Interviewer: Which surface of the target does this antibody Fv cover?

Designer: The target is arsenate reductase (glutaredoxin) from Gammaproteobacteria. The Fv lies across a helix near its N-terminus, another near its C-terminus, and neighbouring loops. All structures and effects here are computed, from comparisons of predicted interfaces, and none is measured.

Interviewer: Here is the target: MWTIYYNGDCSKSRAAREFLISNGIEFTTVNYLEGMLTADDIQALYTLIGGDLDAMVRTGEDEFKVIEGSWHSLSAPEKFIFIAENPRVLQRPIVSNGKKAVIARPTADLIAALID

And the starting Fv, numbered sequentially along each chain: VH: QVQLPESGPRLVKPSETLSLTCSVSGESISNDYFTWTWIRQHPGKGLEWIGNIDVDGDKDYSPSLKTRLTISIDTSKNQFYLRLNSATAADTAVYYCARFETGPGGPKPELGRFHVWGQGTTVTVSS VL: DIVMTQSPLSLPVTPGEPASISCRSSQSLEFSKGKTALDWYLQKPGQSPQLLIYLVSNRASGVPDRFSGSGSGTYFTLKISRVEAEDVGVYYCMQRLQIPLTFGQGTKVEIK

In silico complex, binder last:
Amino acid sequence: MWTIYYNGDCSKSRAAREFLISNGIEFTTVNYLEGMLTADDIQALYTLIGGDLDAMVRTGEDEFKVIEGSWHSLSAPEKFIFIAENPRVLQRPIVSNGKKAVIARPTADLIAALID
Amino acid sequence: QVQLPESGPRLVKPSETLSLTCSVSGESISNDYFTWTWIRQHPGKGLEWIGNIDVDGDKDYSPSLKTRLTISIDTSKNQFYLRLNSATAADTAVYYCARFETGPGGPKPELGRFHVWGQGTTVTVSS
Amino acid sequence: DIVMTQSPLSLPVTPGEPASISCRSSQSLEFSKGKTALDWYLQKPGQSPQLLIYLVSNRASGVPDRFSGSGSGTYFTLKISRVEAEDVGVYYCMQRLQIPLTFGQGTKVEIK
């Protein structure tokens, strides 16, 4: 089952959603700023992406700047908790086909990795 | 016809802030499918991507510049901006604004997008 | 960051002769089977860069068929089958697989 982790105030999220629609793919939408992603949800995304946690954070967000100096000394579970508690730091959009996930930046055509 | 003229001071003193404006003409900056980009070219060297911003203020910054860098957008003026704090001689370059097509994921997502570039403006950082 | 390395950095050519420029990436740029996030730009003297080739081998609109791109994985080549005077300038490969977008150092093609 396909899922998009979505922020409507992001042009790259809108482009990713349109990619899915134009390719006839049925998907569910997670509005992660409105929903409550748990640390377990973040860990699941980390696994689906292939284990690059630094790629999953937006280091320019004010919430991240608070912890920036100690980020690399945190354990992976501590990082999952931080992202779950500060959802604005989650990189977006994330698209999952249930087996793999990609971060569709800088362009939506990267989602093609999930189609093969 | 879309144009992206860059403007701002051509000479910046070391430690001061480098500030540039890109004025978008011939099209609204509020397009959902573009990101507005700064790229620079050092004397006798290649191109370096600086960062981008979209209509909603979503940004990506070059990691090497992010601690000094602010990119902002003003849709009411049809402009986007570059601010680079604590300028040094290494920031001397030709600065370009460019339009990057993030594009819809339509039937042909693999087709290339046309990048519209400004003409470039030279900024010299010197005492 | 993905490092892009071009060779040669300077390429003097005689009009009518072929030219070849190579580009290496520090990691594979393939994002899907048969799809690779590698583009080429040309900056003619006194001009802004312009898109030449996208996704390794596709010519942008208006680009002559004497330009061709090839390659896969981490190694890519731009070829000009017969160089013309208008082809002088600096050629850049660029990856768009991940942020930050990164360019090769550039290859300056000159008539000699």

The first trial pairs heavy-chain Thr35Asp with Glu110Gly. Thr35 grazes target Ser11 and Lys12, and Glu110 has no lasting contact. Is predicted binding diminished?

Designer: No, it is enhanced, and this becomes the reference. Asp35 lies against target Lys12 and forms a salt bridge with it, while Gly110 makes no stable contact. Pairing that positive charge is a plausible reason, though either replacement could contribute.

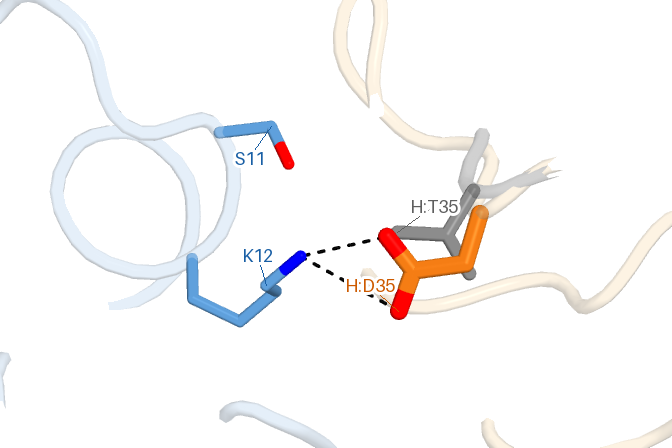
Heavy-chain Thr35Asp beside target Ser11 and Lys12, with the old side chain gray, the new one orange and target residues blue. Each close-up shows one of several predicted models, with close polar atoms joined by dashes; only those that persist from model to model count as bonds in the text.

Interviewer: Next come heavy-chain Asp35Arg, at that salt bridge, and Gly103Leu, where glycine brushes target Ala15. Assess whether they damage predicted binding.

Designer: They do, severely, so the reference stays. No reliable pose emerges. Arginine would bring a positive charge up to target Lys12, and leucine might crowd the helix, but both explanations are inferences.

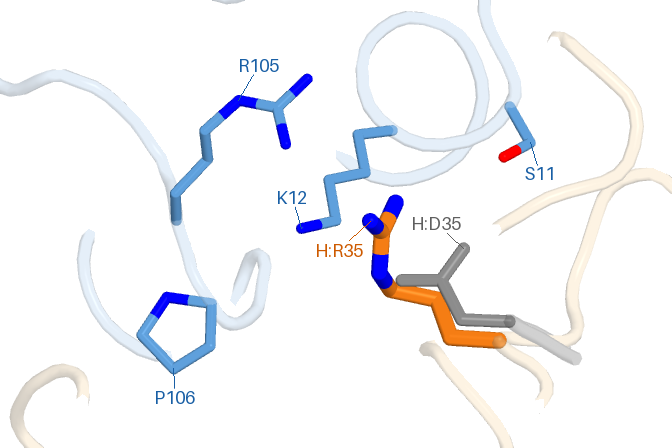
Heavy-chain Asp35Arg with target Ser11, Lys12, Arg105 and Pro106.

Interviewer: Heavy-chain Phe100 rests on target Pro106 and Thr107, and Glu101 just reaches Thr107. What is the net effect of Phe100Leu with Glu101Ser?

Designer: A large predicted loss, and both are dropped. Leu100 loses hold of the target, while Ser101 remains marginal. The aromatic ring may supply reach that leucine lacks. Contacts from heavy-chain Asp35 and Asp54 to target Lys12 and Ser11 also thin out.

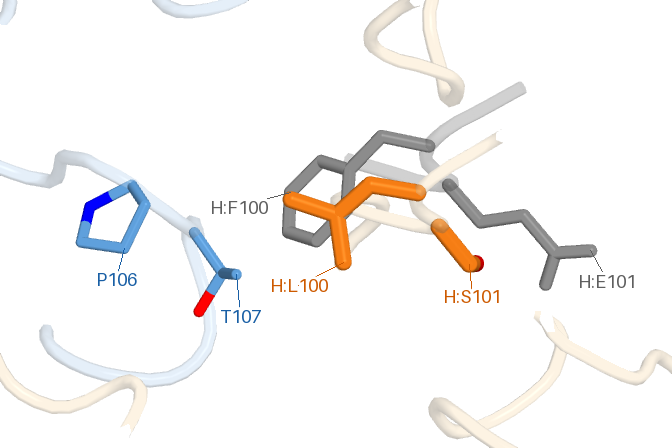
Heavy-chain Phe100Leu and Glu101Ser with target Pro106 and Thr107.

Interviewer: Light-chain Phe31 lies against target Asp109 and Leu110, and Ser32 against Ala112. Do Phe31Leu and Ser32Thr diminish binding?

Designer: Yes, greatly in the prediction, so neither stays. Both new residues keep the same partners, which leaves the result locally unexplained. The heavy-chain grip on target Ser11 and Lys12 loosens again, perhaps through a shift of the whole Fv.

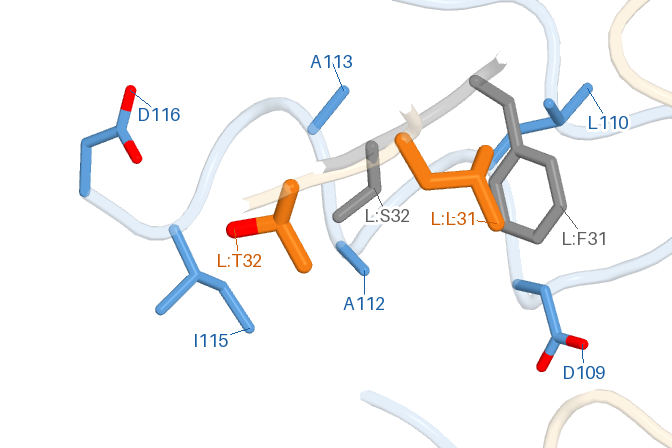
Light-chain Phe31Leu and Ser32Thr near target Asp109, Leu110 and Ala112.

Interviewer: Heavy-chain Asp58 touches target Cys10 and forms salt bridges with Lys12, Arg58, Arg92 and Arg105. Assess Asp58Glu together with heavy-chain Phe100Leu, at the ring on target Pro106 and Thr107.

Designer: Modelled binding suffers badly, and the reference holds. Glu58 keeps only the bridges to target Arg58 and Arg92, and Leu100 again disengages. The longer acid probably fits this basic cluster less well, but Phe100Leu also featured in an earlier large loss, so the blame is uncertain.

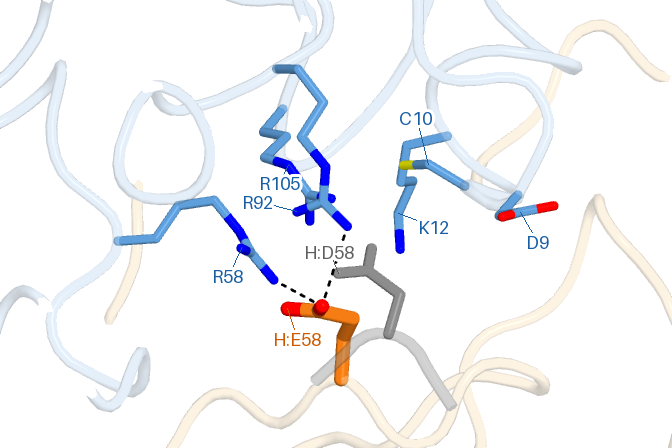
Heavy-chain Asp58Glu among target Cys10, Lys12, Arg58, Arg92 and Arg105.

Interviewer: Heavy-chain Gly112 skims target Thr107, and light-chain Lys35 skims Ala112. What is the net effect of Gly112Tyr and Lys35Arg?

Designer: A steep loss in expected binding, so both are discarded. Tyr112 finds no stable partner, Arg35 stays peripheral, and the same heavy-chain contacts with target Ser11 and Lys12 fade. Replacing glycine may disturb the shape of CDR-H3.

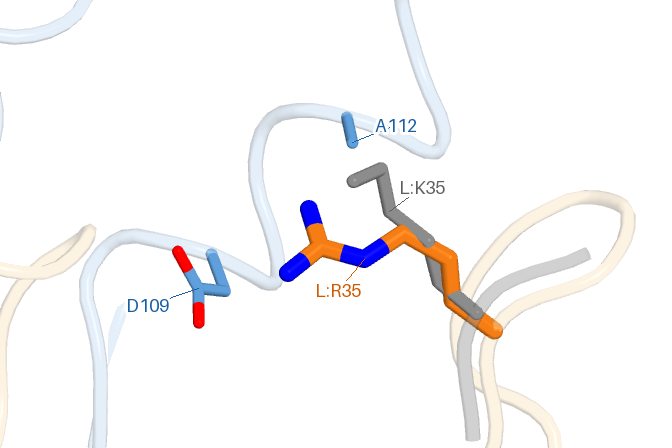
Light-chain Lys35Arg near target Asp109 and Ala112.

Interviewer: Take heavy-chain Gly112Ala, again beside target Thr107, with light-chain Phe31Leu, at the Asp109 and Leu110 contact. Is binding diminished?

Designer: Yes, sharply, by prediction, and the reference is unchanged. Ala112 has no lasting contact, while Leu31 retains its partners. The loop may need glycine's flexibility, but this pairing cannot separate that from losing the ring.

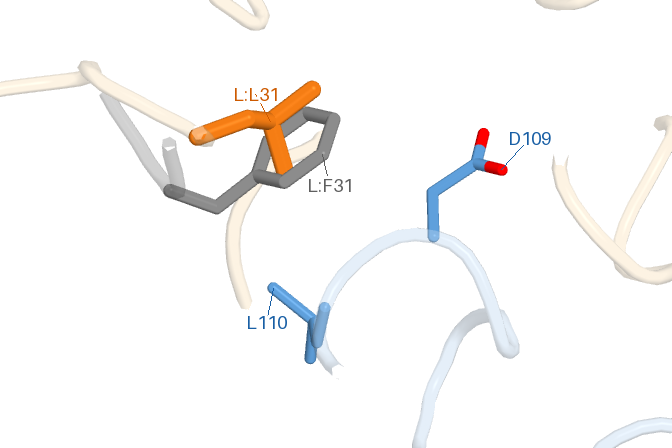
Light-chain Phe31Leu against target Asp109 and Leu110.

Interviewer: Now light-chain Phe31Ala, at that same contact, and Lys33Arg, where lysine grazes target Asp116. Assess whether they damage binding.

Designer: They do; predicted binding falls a long way, and neither is kept. The pose is too uncertain to read. Alanine would presumably leave much of target Leu110 uncovered.

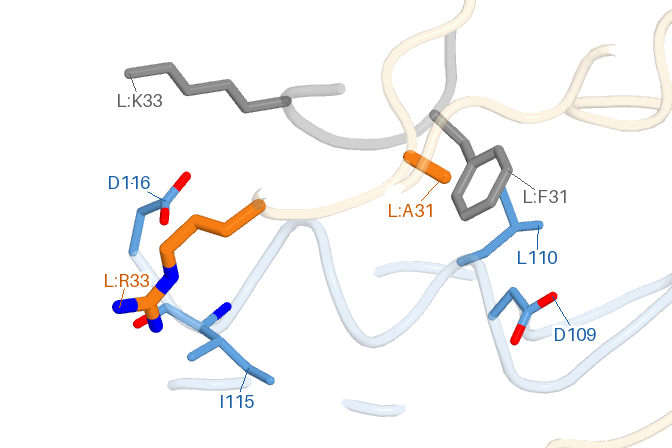
Light-chain Phe31Ala and Lys33Arg with target Asp109, Leu110, Ile115 and Asp116.

Interviewer: What is the net effect of heavy-chain Gly112Val, next to target Thr107, and light-chain Ser32Glu, where serine meets Ala112?

Designer: A large computed loss, so the reference stands. Again there is no trustworthy pose. Valine could strain the loop, and glutamate could be repelled by target Asp109 and Asp116.

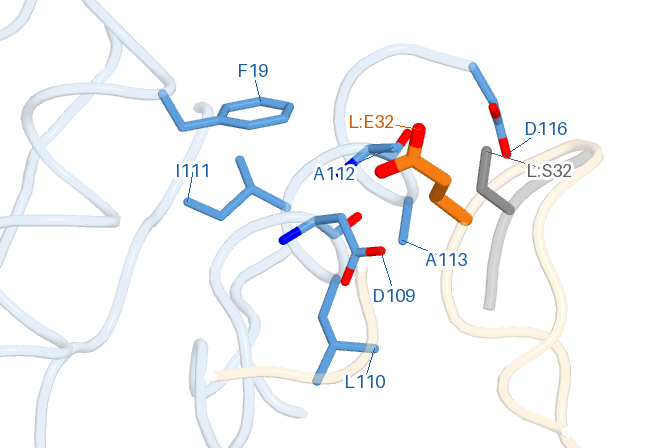
Light-chain Ser32Glu, with the variant overlaid on the earlier design's pose, near target Asp109, Ala112 and Asp116.

Interviewer: Heavy-chain Pro104 sits against target Glu18, and light-chain Ile99 against Arg105. Do Pro104Ser and Ile99Leu diminish binding?

Designer: No, predicted binding is enhanced, giving a new reference. Ser104 only brushes target Glu18, while Leu99 covers both Arg105 and Pro106. Leucine's branching may suit the proline ring and the arginine's aliphatic stem, although serine could also help by relaxing its loop.

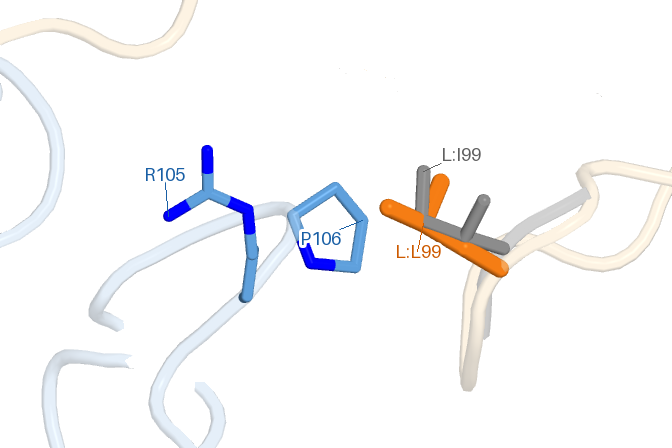
Light-chain Ile99Leu with target Arg105 and Pro106.

Interviewer: Assess heavy-chain Asp58Gly, in the basic cluster, with light-chain Leu97Phe, where leucine lightly touches target Arg105, Pro106 and Leu110.

Designer: Binding is predicted to suffer heavily, and both are set aside. Gly58 loses the salt bridges and merely grazes target Arg58 and Arg92, while Phe97 brushes only Leu110. Leaving the cluster without its central counter-charge is the likeliest cause.

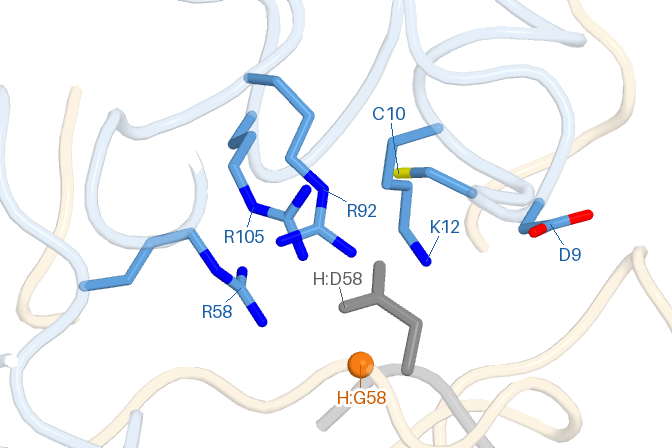
Heavy-chain Asp58Gly with target Cys10, Lys12, Arg58, Arg92 and Arg105.

Interviewer: What is the net effect of light-chain Phe31Ala, opposite target Asp109 and Leu110, with Leu97Glu, at the edge of Arg105, Pro106 and Leu110?

Designer: A major predicted loss, so neither is carried forward. Ala31 loses contact, and Glu97 makes no salt bridge with target Arg105. Light-chain Lys33 gains contacts with target Ile115 and Asp116, but these apparently cannot make up for the lost nonpolar packing and looser heavy-chain grip.

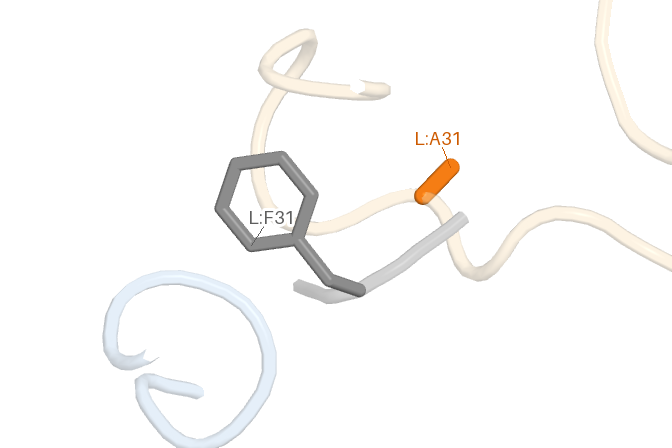
Light-chain Phe31Ala, with the old binder overlaid on the new pose and no target residue near enough to draw.

Interviewer: Heavy-chain Asp56 bridges to target Arg14 but also presses against the like-charged Asp9. Heavy-chain Thr102 rests on target Lys12. Is binding diminished by Asp56Ser and Thr102Leu?

Designer: No, modelled binding is enhanced, and this is now the reference. Ser56 still touches target Asp9, giving up both the repulsion and the bridge. Leu102 spans Ser11 and Lys12. Heavy-chain Asp35 and Gly110 gain hydrogen bonds to the target, though Phe100 leaves Pro106. Charge relief and broader packing may each help.

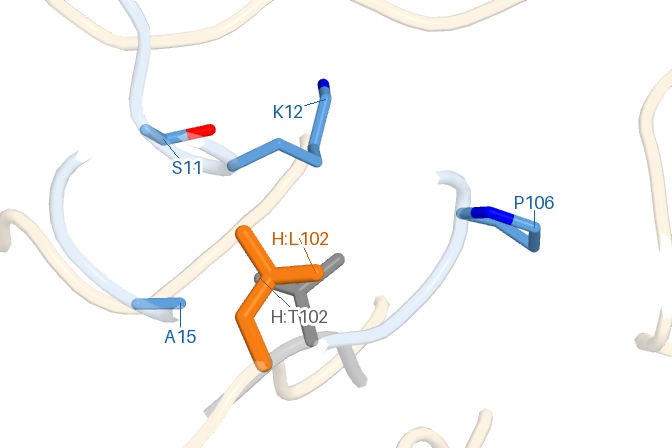
Heavy-chain Thr102Leu with target Ser11, Lys12, Ala15 and Pro106.

Interviewer: Heavy-chain Gly110 now shares a backbone hydrogen bond with target Asp109, which light-chain Leu55 grazes. Assess Gly110Tyr with Leu55Lys.

Designer: Predicted binding suffers, and the reference stays. Tyr110 loses that bond, Lys55 forms no salt bridge, and light-chain Arg96 loses its hydrogen bond to target Thr107. Glycine probably lets the backbone approach more closely.

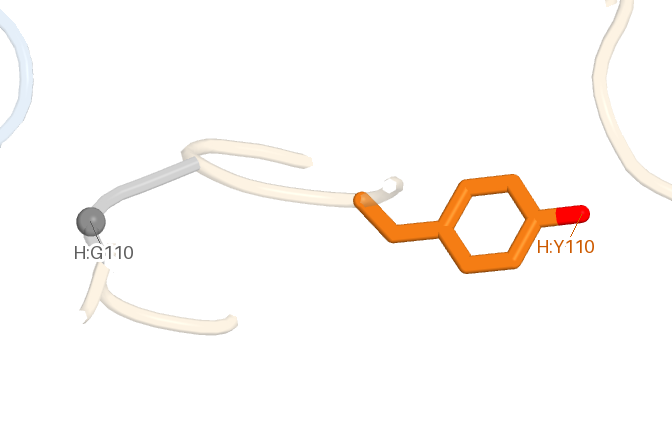
Heavy-chain Gly110Tyr, with the old binder overlaid on the new pose and no target residue within drawing range.

Interviewer: Heavy-chain Asp32 bridges to target Arg14. Light-chain Ser32 touches target Ala112 and hydrogen-bonds to its backbone and to Asp116. What is the net effect of heavy-chain Asp32Glu and light-chain Ser32Trp?

Designer: A net loss in expected binding, so both are dropped. Glu32 trades the salt bridge for packing and a backbone hydrogen bond with target Arg14. Trp32 rests on target Ala113 without serine's hydrogen bonds. The new packing seems not to repay those polar contacts.

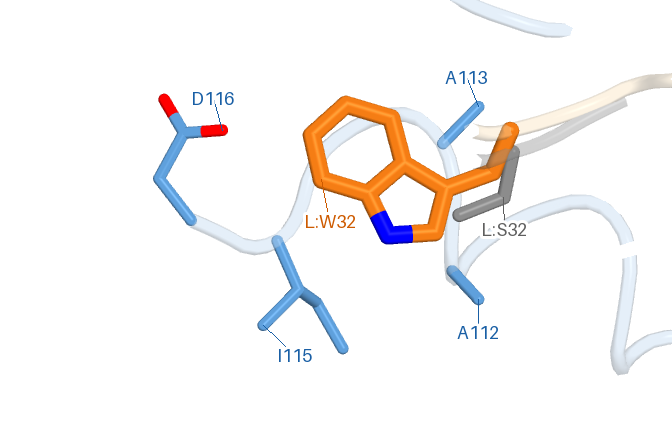
Light-chain Ser32Trp with target Ala112, Ala113, Ile115 and Asp116.

Interviewer: Which design is best overall?

Designer: The one with heavy-chain Thr35Asp, Asp56Ser, Thr102Leu, Pro104Ser and Glu110Gly, plus light-chain Ile99Leu. It is predicted to bind far better than the start, with a confidently modelled interface.

Its sequence is: VH: QVQLPESGPRLVKPSETLSLTCSVSGESISNDYFDWTWIRQHPGKGLEWIGNIDVSGDKDYSPSLKTRLTISIDTSKNQFYLRLNSATAADTAVYYCARFELGSGGPKPGLGRFHVWGQGTTVTVSS VL: DIVMTQSPLSLPVTPGEPASISCRSSQSLEFSKGKTALDWYLQKPGQSPQLLIYLVSNRASGVPDRFSGSGSGTYFTLKISRVEAEDVGVYYCMQRLQLPLTFGQGTKVEIK

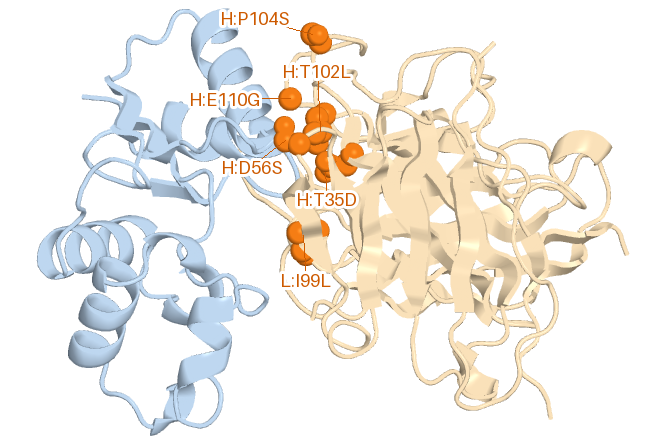
The whole final complex, with the target pale blue, the binder pale orange and side chains differing from the start as orange spheres.

Interviewer: So what does this target want from a binder?

Designer: The predictions favor aspartates at heavy-chain 35, 58 and 60, facing target Lys12 and the nearby arginines, with heavy-chain Asp32 at target Arg14 and Asp54 at Ser11. Beside target Asp9, they favor a neutral serine at heavy-chain 56.

For packing, they favor phenylalanine at heavy-chain 100 and light-chain 31, and leucine at heavy-chain 102 and light-chain 99. Around target Thr107 to Asp116, light-chain Arg96 and Ser32 supply polar contacts, and heavy-chain 110 and 112 fare best as glycine.

Avoid a positive charge facing target Lys12, lengthening or removing the key aspartates, shrinking the phenylalanines, and enlarging those glycines or light-chain Ser32. Since the replacements come in pairs, each single-position preference remains an inference.